# Side-chain swaps in a minibinder against a SnoaL-like domain-containing protein

Target, a SnoaL-like domain-containing protein: MAANLTLSPEEARDRIAIRQVIDRYAHCADRRLAEEQMSLFTEETHFVVYMQGEGTEPSQVVRKRQDLRPVFEFLVGFTHTTHFNGQSIIDIGSDGKTATGETYCIAYHLSEKDGQRQMYVASLRYQDTLTKGDDGTWLFSERKLYLDWSETRPSNP

Starting minibinder, 66 residues: NKFVELTKKMVKYLPIEETFKFLFAYAKYMSLKNDGDLTDEDEEEIEAKWKEMERKVEEKEEEQKQ

The site centers on a helical stretch of the target that presents D67, P70, V71, E73, F74 and V76, with F78 just beyond. Nearby target strands and loops add M51, S59, Q60, K64, K113, D114 and Y120. The binder meets this surface mainly with the first two of its three helices.

All structures and binding effects here are computed with a model, not measured. Each mutant is made from the template, the best design so far, and compared with it. Swaps are always in the binder, and target residues are identified as such.

1. What does K60→R do in helix 3? The swap is computed to be neutral. Neither lysine nor arginine makes lasting contact with the target here, and both carry a positive charge, so little changes at the interface. The template keeps K60.

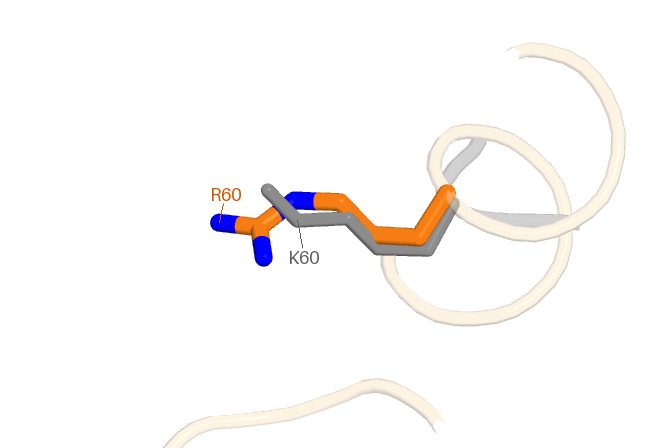
K60→R, with the old side chain in gray and the new one in orange; target residues, blue in other close-ups, are too distant to be drawn. Here and below, any dashes link polar atoms that lie close in one sampled model; only those that persist from model to model count as bonds in the text.

2. How does a mutant with V11→D, L14→R, F24→L and D35→E fare? It is computed to be strongly unfavorable. The mutant cannot be placed reliably on the target, so its contacts are unknown. In the template, V11 rests against target G77 and F78, while F24 covers target V49, M51, S59 and Q60. A charge in the first patch and a smaller side chain in the second could both disrupt packing.

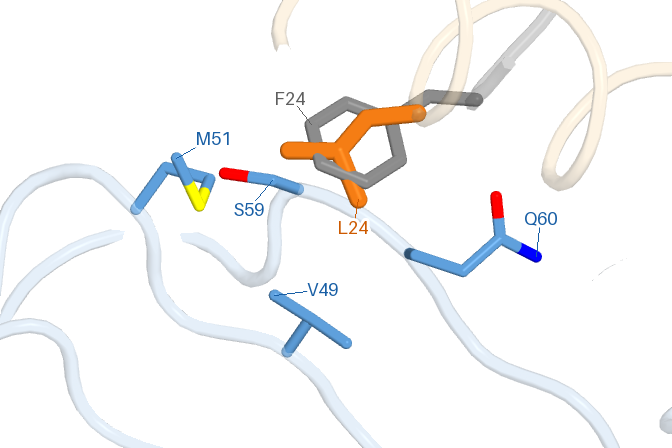
F24→L beside target V49, M51, S59 and Q60.

3. What about K8→Q and Y13→I in helix 1, with F20→A and F24→I in helix 2? This set is also computed to be strongly unfavorable, and no dependable arrangement of the complex emerges. F20 normally lies against target M51, F74 and Y120. Removing its ring along with that of F24 probably hollows out the interface, although the helix 1 swaps may contribute.

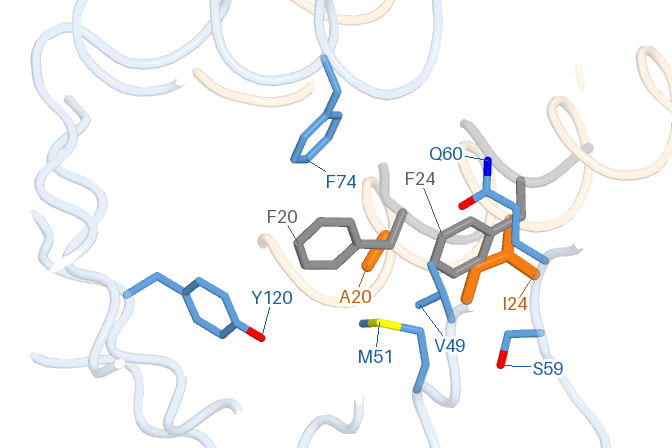
F24→I and F20→A with target V49, M51, S59, Q60, F74 and Y120.

4. What follows from L14→F, F20→Y, L23→R and A27→K? The combination is computed to be highly unfavorable, with the binder's position again uncertain. In the template, F20 and L23 both touch target F74, and A27 sits near target P70 and V71. A hydroxyl and two long, charged side chains may be hard to accommodate on such a nonpolar surface.

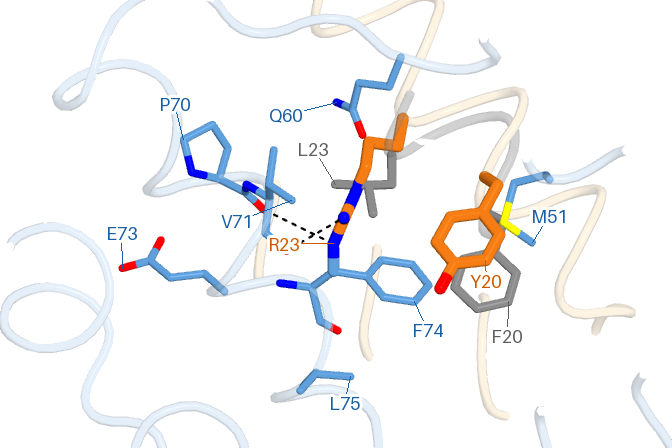
F20→Y and L23→R among target residues including M51, P70, V71 and F74.

5. What does A27→G do by itself in helix 2? It is computed to be unfavorable. Alanine grazes target Q60, P70 and V71, whereas glycine grazes only the glutamine. A turn away, binder S31 loses its hydrogen bond and packing with target D67. Glycine offers less surface and tends to loosen helices, and either could explain the result.

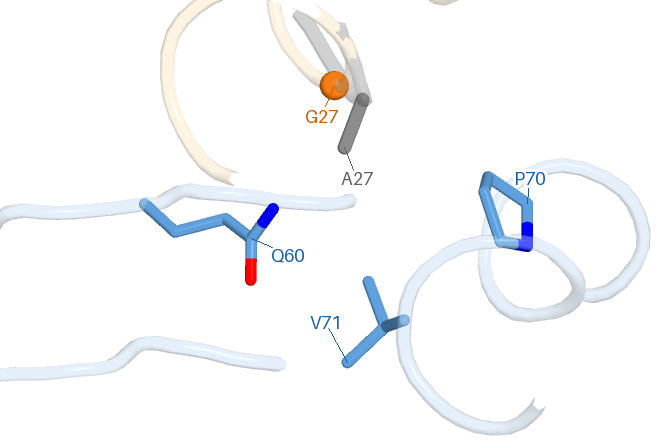
A27→G near target Q60, P70 and V71.

6. And L23→A, one turn earlier? This swap is computed to be strongly unfavorable. Alanine still touches target F74, as leucine does, and binder K8 gains contact with target G77, so the contacts alone do not explain the drop. A methyl group probably covers the target's ring much less fully than leucine can.

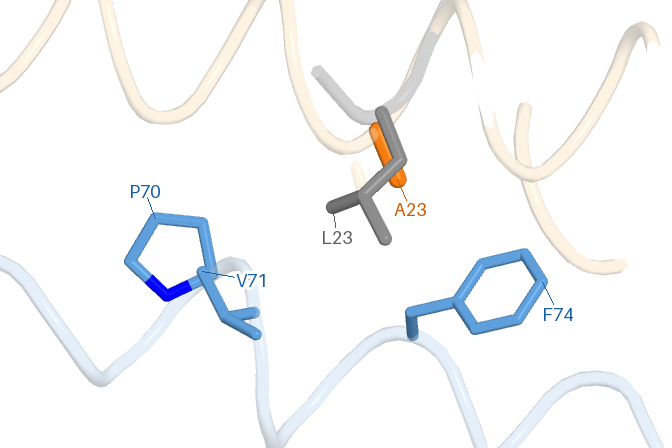
L23→A beside target P70, V71 and F74.

7. What happens with A27→V? The swap is computed to be favorable. Valine settles against target Q60, P70 and V71, which alanine only brushes. Its extra methyl groups appear to fill spare room, outweighing the loss of binder L14's backbone hydrogen bond to target K113 and of binder S31's packing against target D67. This mutant becomes the template.

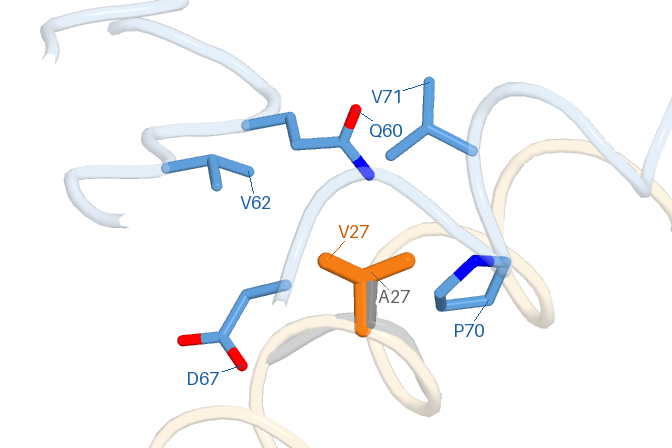
A27→V with target Q60, V62, D67, P70 and V71.

8. How do K8→I, F20→I, F24→L and Y26→M work together? They are computed to be strongly unfavorable. I8 keeps the contact with target V76, but I20 loses target F74, L24 retains only target Q60, and M26 leaves target P70, which binder M30 now touches. Binder N1 also loses its hydrogen bond to target E73. All the new side chains are hydrophobic, suggesting that size and shape matter as well as nonpolar character.

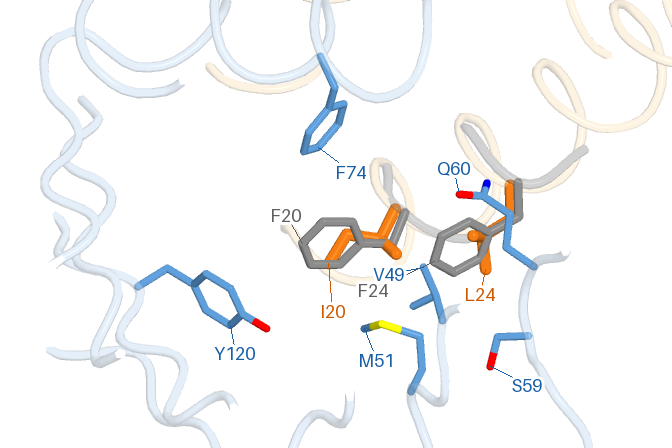
F24→L and F20→I with target V49, M51, S59, Q60, F74 and Y120.

9. What is the effect of V27→N? It is computed to be unfavorable by a wide margin. Asparagine meets target Q60, P70 and V71 just as valine does, while binder S31 loses its hydrogen bond to target D67. The likely problem is polarity, since an amide tucked against proline and valine gives up water without good replacement partners.

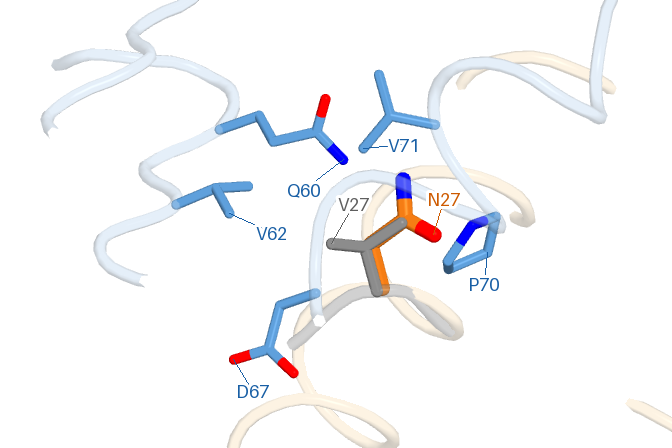
V27→N with target Q60, V62, D67, P70 and V71.

10. Where do N1→R, F20→V, F24→H and V27→T lead? The mutant is computed to be strongly unfavorable. R1 lacks the hydrogen bond to target E73, and V20 no longer reaches target Y120. H24 still lies against target M51, S59 and Q60, while T27 gains a hydrogen bond to target Q60 but loses target V71. The new bond seems a poor trade for nonpolar packing, though no single swap can be blamed.

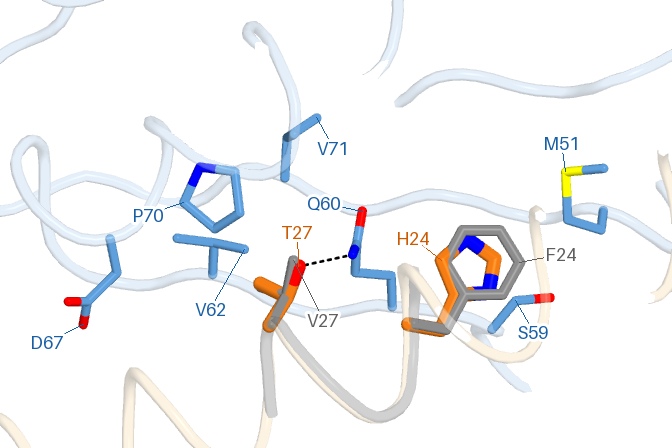
V27→T and F24→H among target residues including M51, S59, Q60, P70 and V71.

11. What does Q64→L do near the end of helix 3? It is computed to be neutral. Leucine rests against target D114, which glutamine only skims in this template. A nonpolar group beside a carboxylate at the rim presumably offers little, and the template keeps Q64.

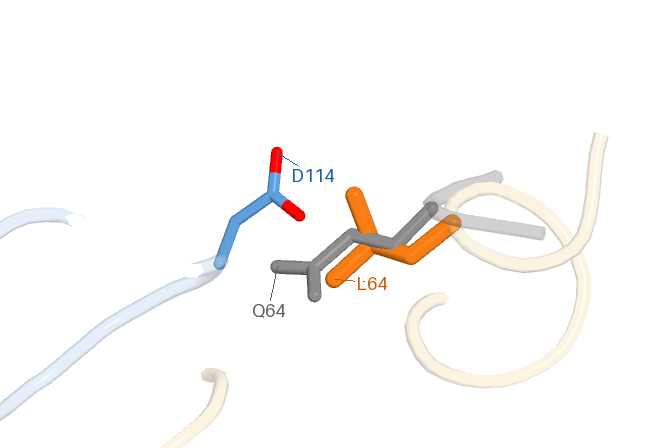
Q64→L next to target D114.

12. What comes of T7→H, K8→A, M30→H and Q64→N? Together they are computed to be unfavorable. H7 adds a hydrogen bond to the backbone of target F74, and H30 adds one to target D67. However, A8 gives up lysine's packing against target V76, and binder S31 loses its bond to target D67. These losses, or the cost of taking histidines out of water, may outweigh the gains.

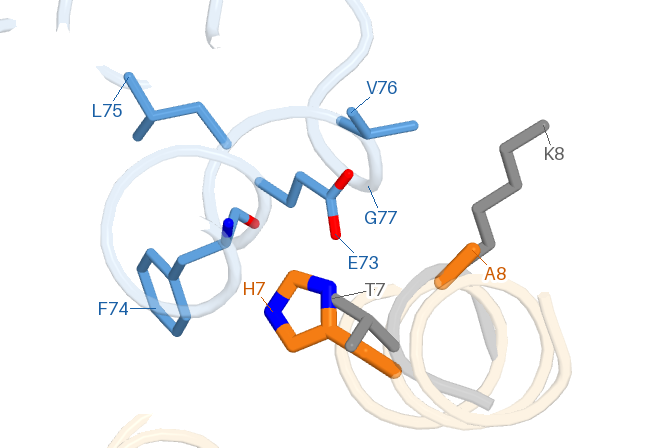
T7→H and K8→A along target E73, F74, L75, V76 and G77.

13. How does the template respond to V11→F, F20→M, N34→H and Q64→N? The change is computed to be highly unfavorable. F11 extends its contacts to target F74, and H34 keeps a hydrogen bond to target D67, but M20 loses target Y120. The missing ring at position 20 is one plausible cause, and crowding by the new ring at position 11 is another.

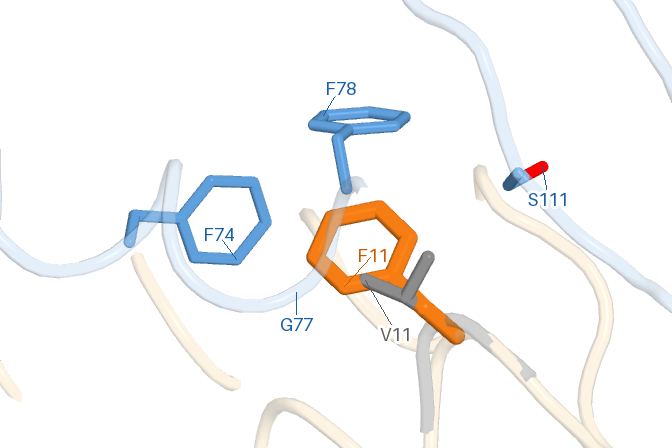
V11→F with target F74, G77, F78 and S111.

14. What about I16→L, early in helix 2? The effect is computed to be neutral. Both isomers lie against target F78 and Y120, so this patch seems to accept either branching pattern. Binder L14 regains its backbone hydrogen bond to target K113 without evident benefit. I16 stays in the template.

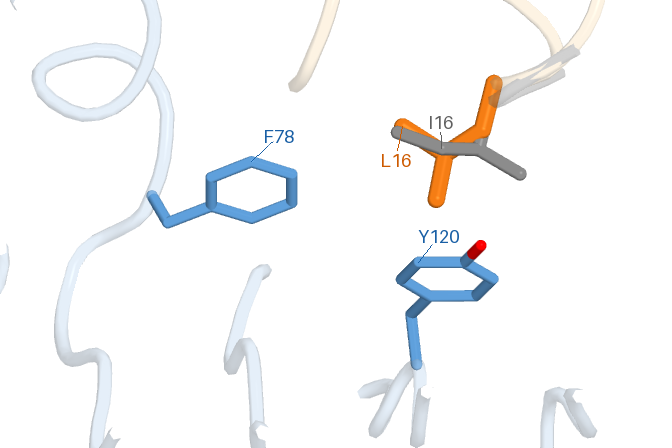
I16→L beside target F78 and Y120.

15. What do F20→A, L23→T, F24→Q and N34→L do to helix 2? They are computed to be strongly unfavorable. A20 and T23 still touch target F74, but A20 loses target Y120, and neither A20 nor Q24 reaches target M51. L34 cannot make asparagine's hydrogen bond to target D67. The pattern looks reversed, with small or polar groups facing the nonpolar patch and a hydrocarbon facing a charge.

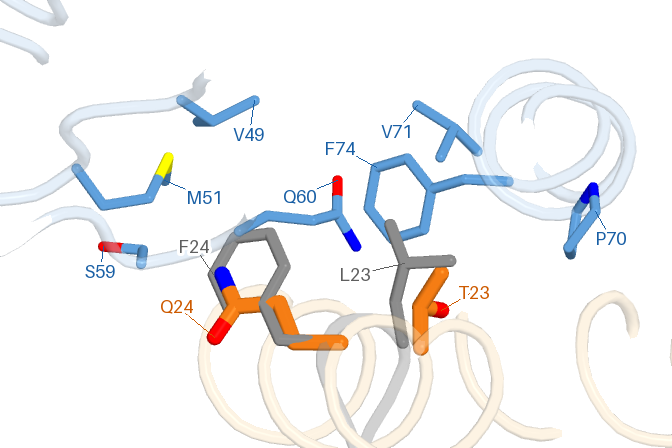
F24→Q and L23→T among target residues including M51, S59, Q60 and F74.

16. What results from F3→Y, V4→K and T7→V in helix 1, plus I46→M in helix 3? This mutant is computed to be favorable. Y3 stays against target P70 and adds a hydrogen bond to its backbone. K4 preserves packing with target E73 and V76 and forms a salt bridge to that glutamate, which loses its bond to binder N1. V7 offers target F74 a fully nonpolar neighbor, M46 makes no lasting target contact, and binder L14's backbone bond to target K113 returns. Adding polar bonds while preserving packing may explain the gain, but no swap is tested alone. All four enter the template.

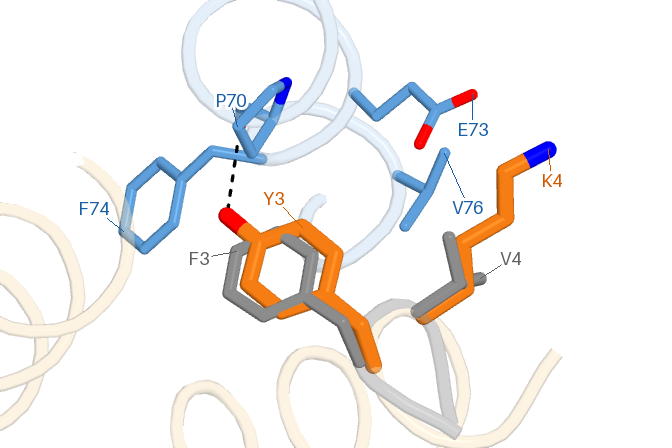
V4→K and F3→Y with target P70, E73, F74 and V76.

17. How does Y26→L fare in helix 2? It is computed to be unfavorable. Tyrosine leans on target P70, whereas leucine has no stable contact. Binder M30 picks up contact with that proline, and binder Y3 trades its hydrogen bond to the proline's backbone for one to target E73. Aromatic rings often stack well on proline, and these adjustments apparently fail to make up for the loss.

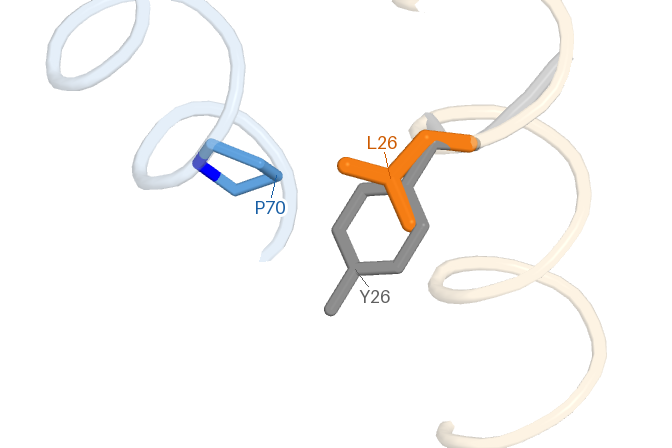
Y26→L near target P70.

18. What happens with V11→S, L23→N, F24→H and Y26→V? The set is computed to be unfavorable. S11 and N23 form hydrogen bonds to the backbones of target G77 and P70, respectively, while N23 stays on target F74 and H24 keeps phenylalanine's neighbors. Yet S11 loses target F78, and V26 loses target P70. The added bonds seem not to repay the reduced nonpolar contact.

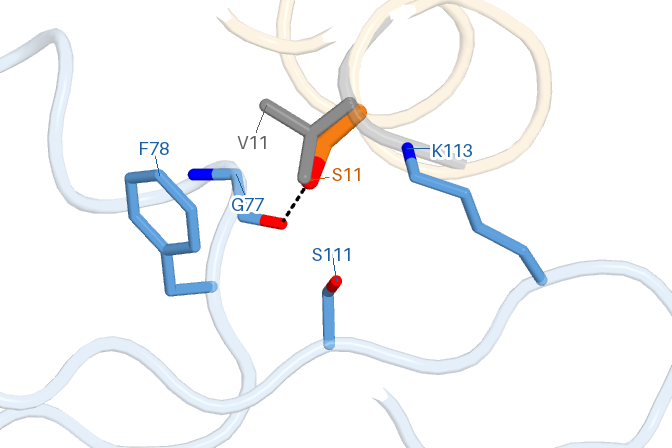
V11→S with target G77, F78, S111 and K113.

19. What is the effect of K8→M, K12→E, T19→Y and Q64→R? It is computed to be unfavorable, and the template is unchanged. M8 adds contact with target G77, Y19 reaches target F78 and bonds to the backbone of target F74, and R64 forms a salt bridge with target D114. These gains do not explain the outcome. Tyrosine may crowd the interface, or E12 may be repelled by nearby target E112.

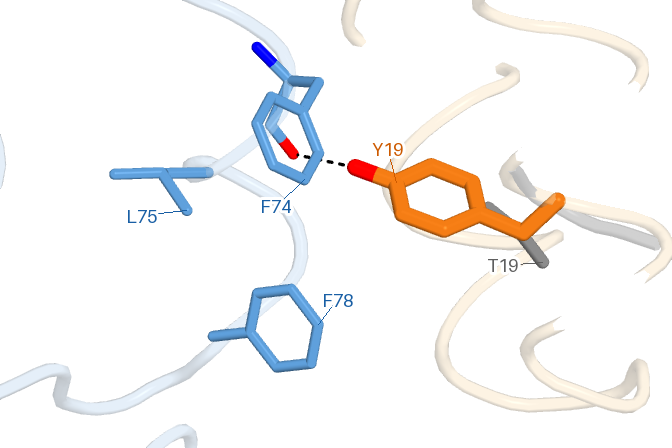
T19→Y beside target F74, L75 and F78.

The best design overall is mutant 16, which carries F3→Y, V4→K, T7→V, A27→V and I46→M. Its binding is computed to be far more favorable than that of the starting design, and its interface is predicted with confidence.

Final sequence: NKYKELVKKMVKYLPIEETFKFLFAYVKYMSLKNDGDLTDEDEEEMEAKWKEMERKVEEKEEEQKQ

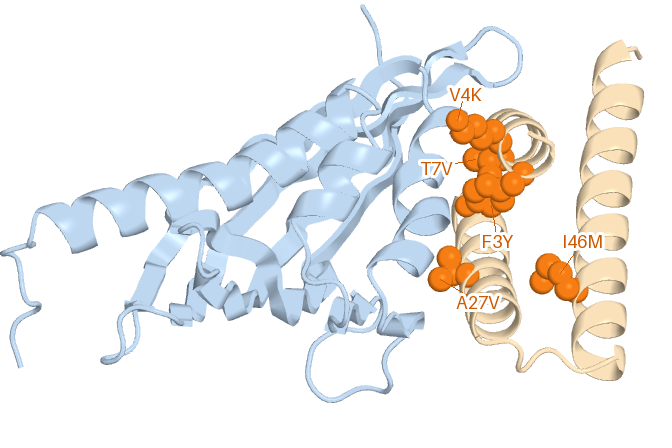
The final complex, with the target in pale blue, the binder in pale orange and the side chains that differ from the start as orange spheres.

The predictions favor a broad nonpolar face on helix 2. Single swaps give the clearest evidence: leucine over alanine at position 23 against target F74, tyrosine over leucine at 26 against target P70, and valine over alanine, glycine or asparagine at 27 against target Q60, P70 and V71. Position 16 accepts isoleucine or leucine. Phenylalanines at 20 and 24, which together span target M51, S59, Q60, F74 and Y120, also look important. Every mutant replacing either is computed to be unfavorable, though always with other swaps present.

Around this core, the predictions favor polar bonds that leave packing intact. Y3 at target P70, K4 at target E73 and nonpolar V7 at target F74 are supported as part of one group of swaps. The best design also keeps K8 against target V76, V11 against target G77 and F78, hydrogen bonds from S31 and N34 to target D67, and a salt bridge from D35 to target K64. Helix 3 appears to matter little.

The predictions argue against shrinking the core side chains, placing charged or polar groups on the nonpolar patch, and giving up close packing for an extra hydrogen bond.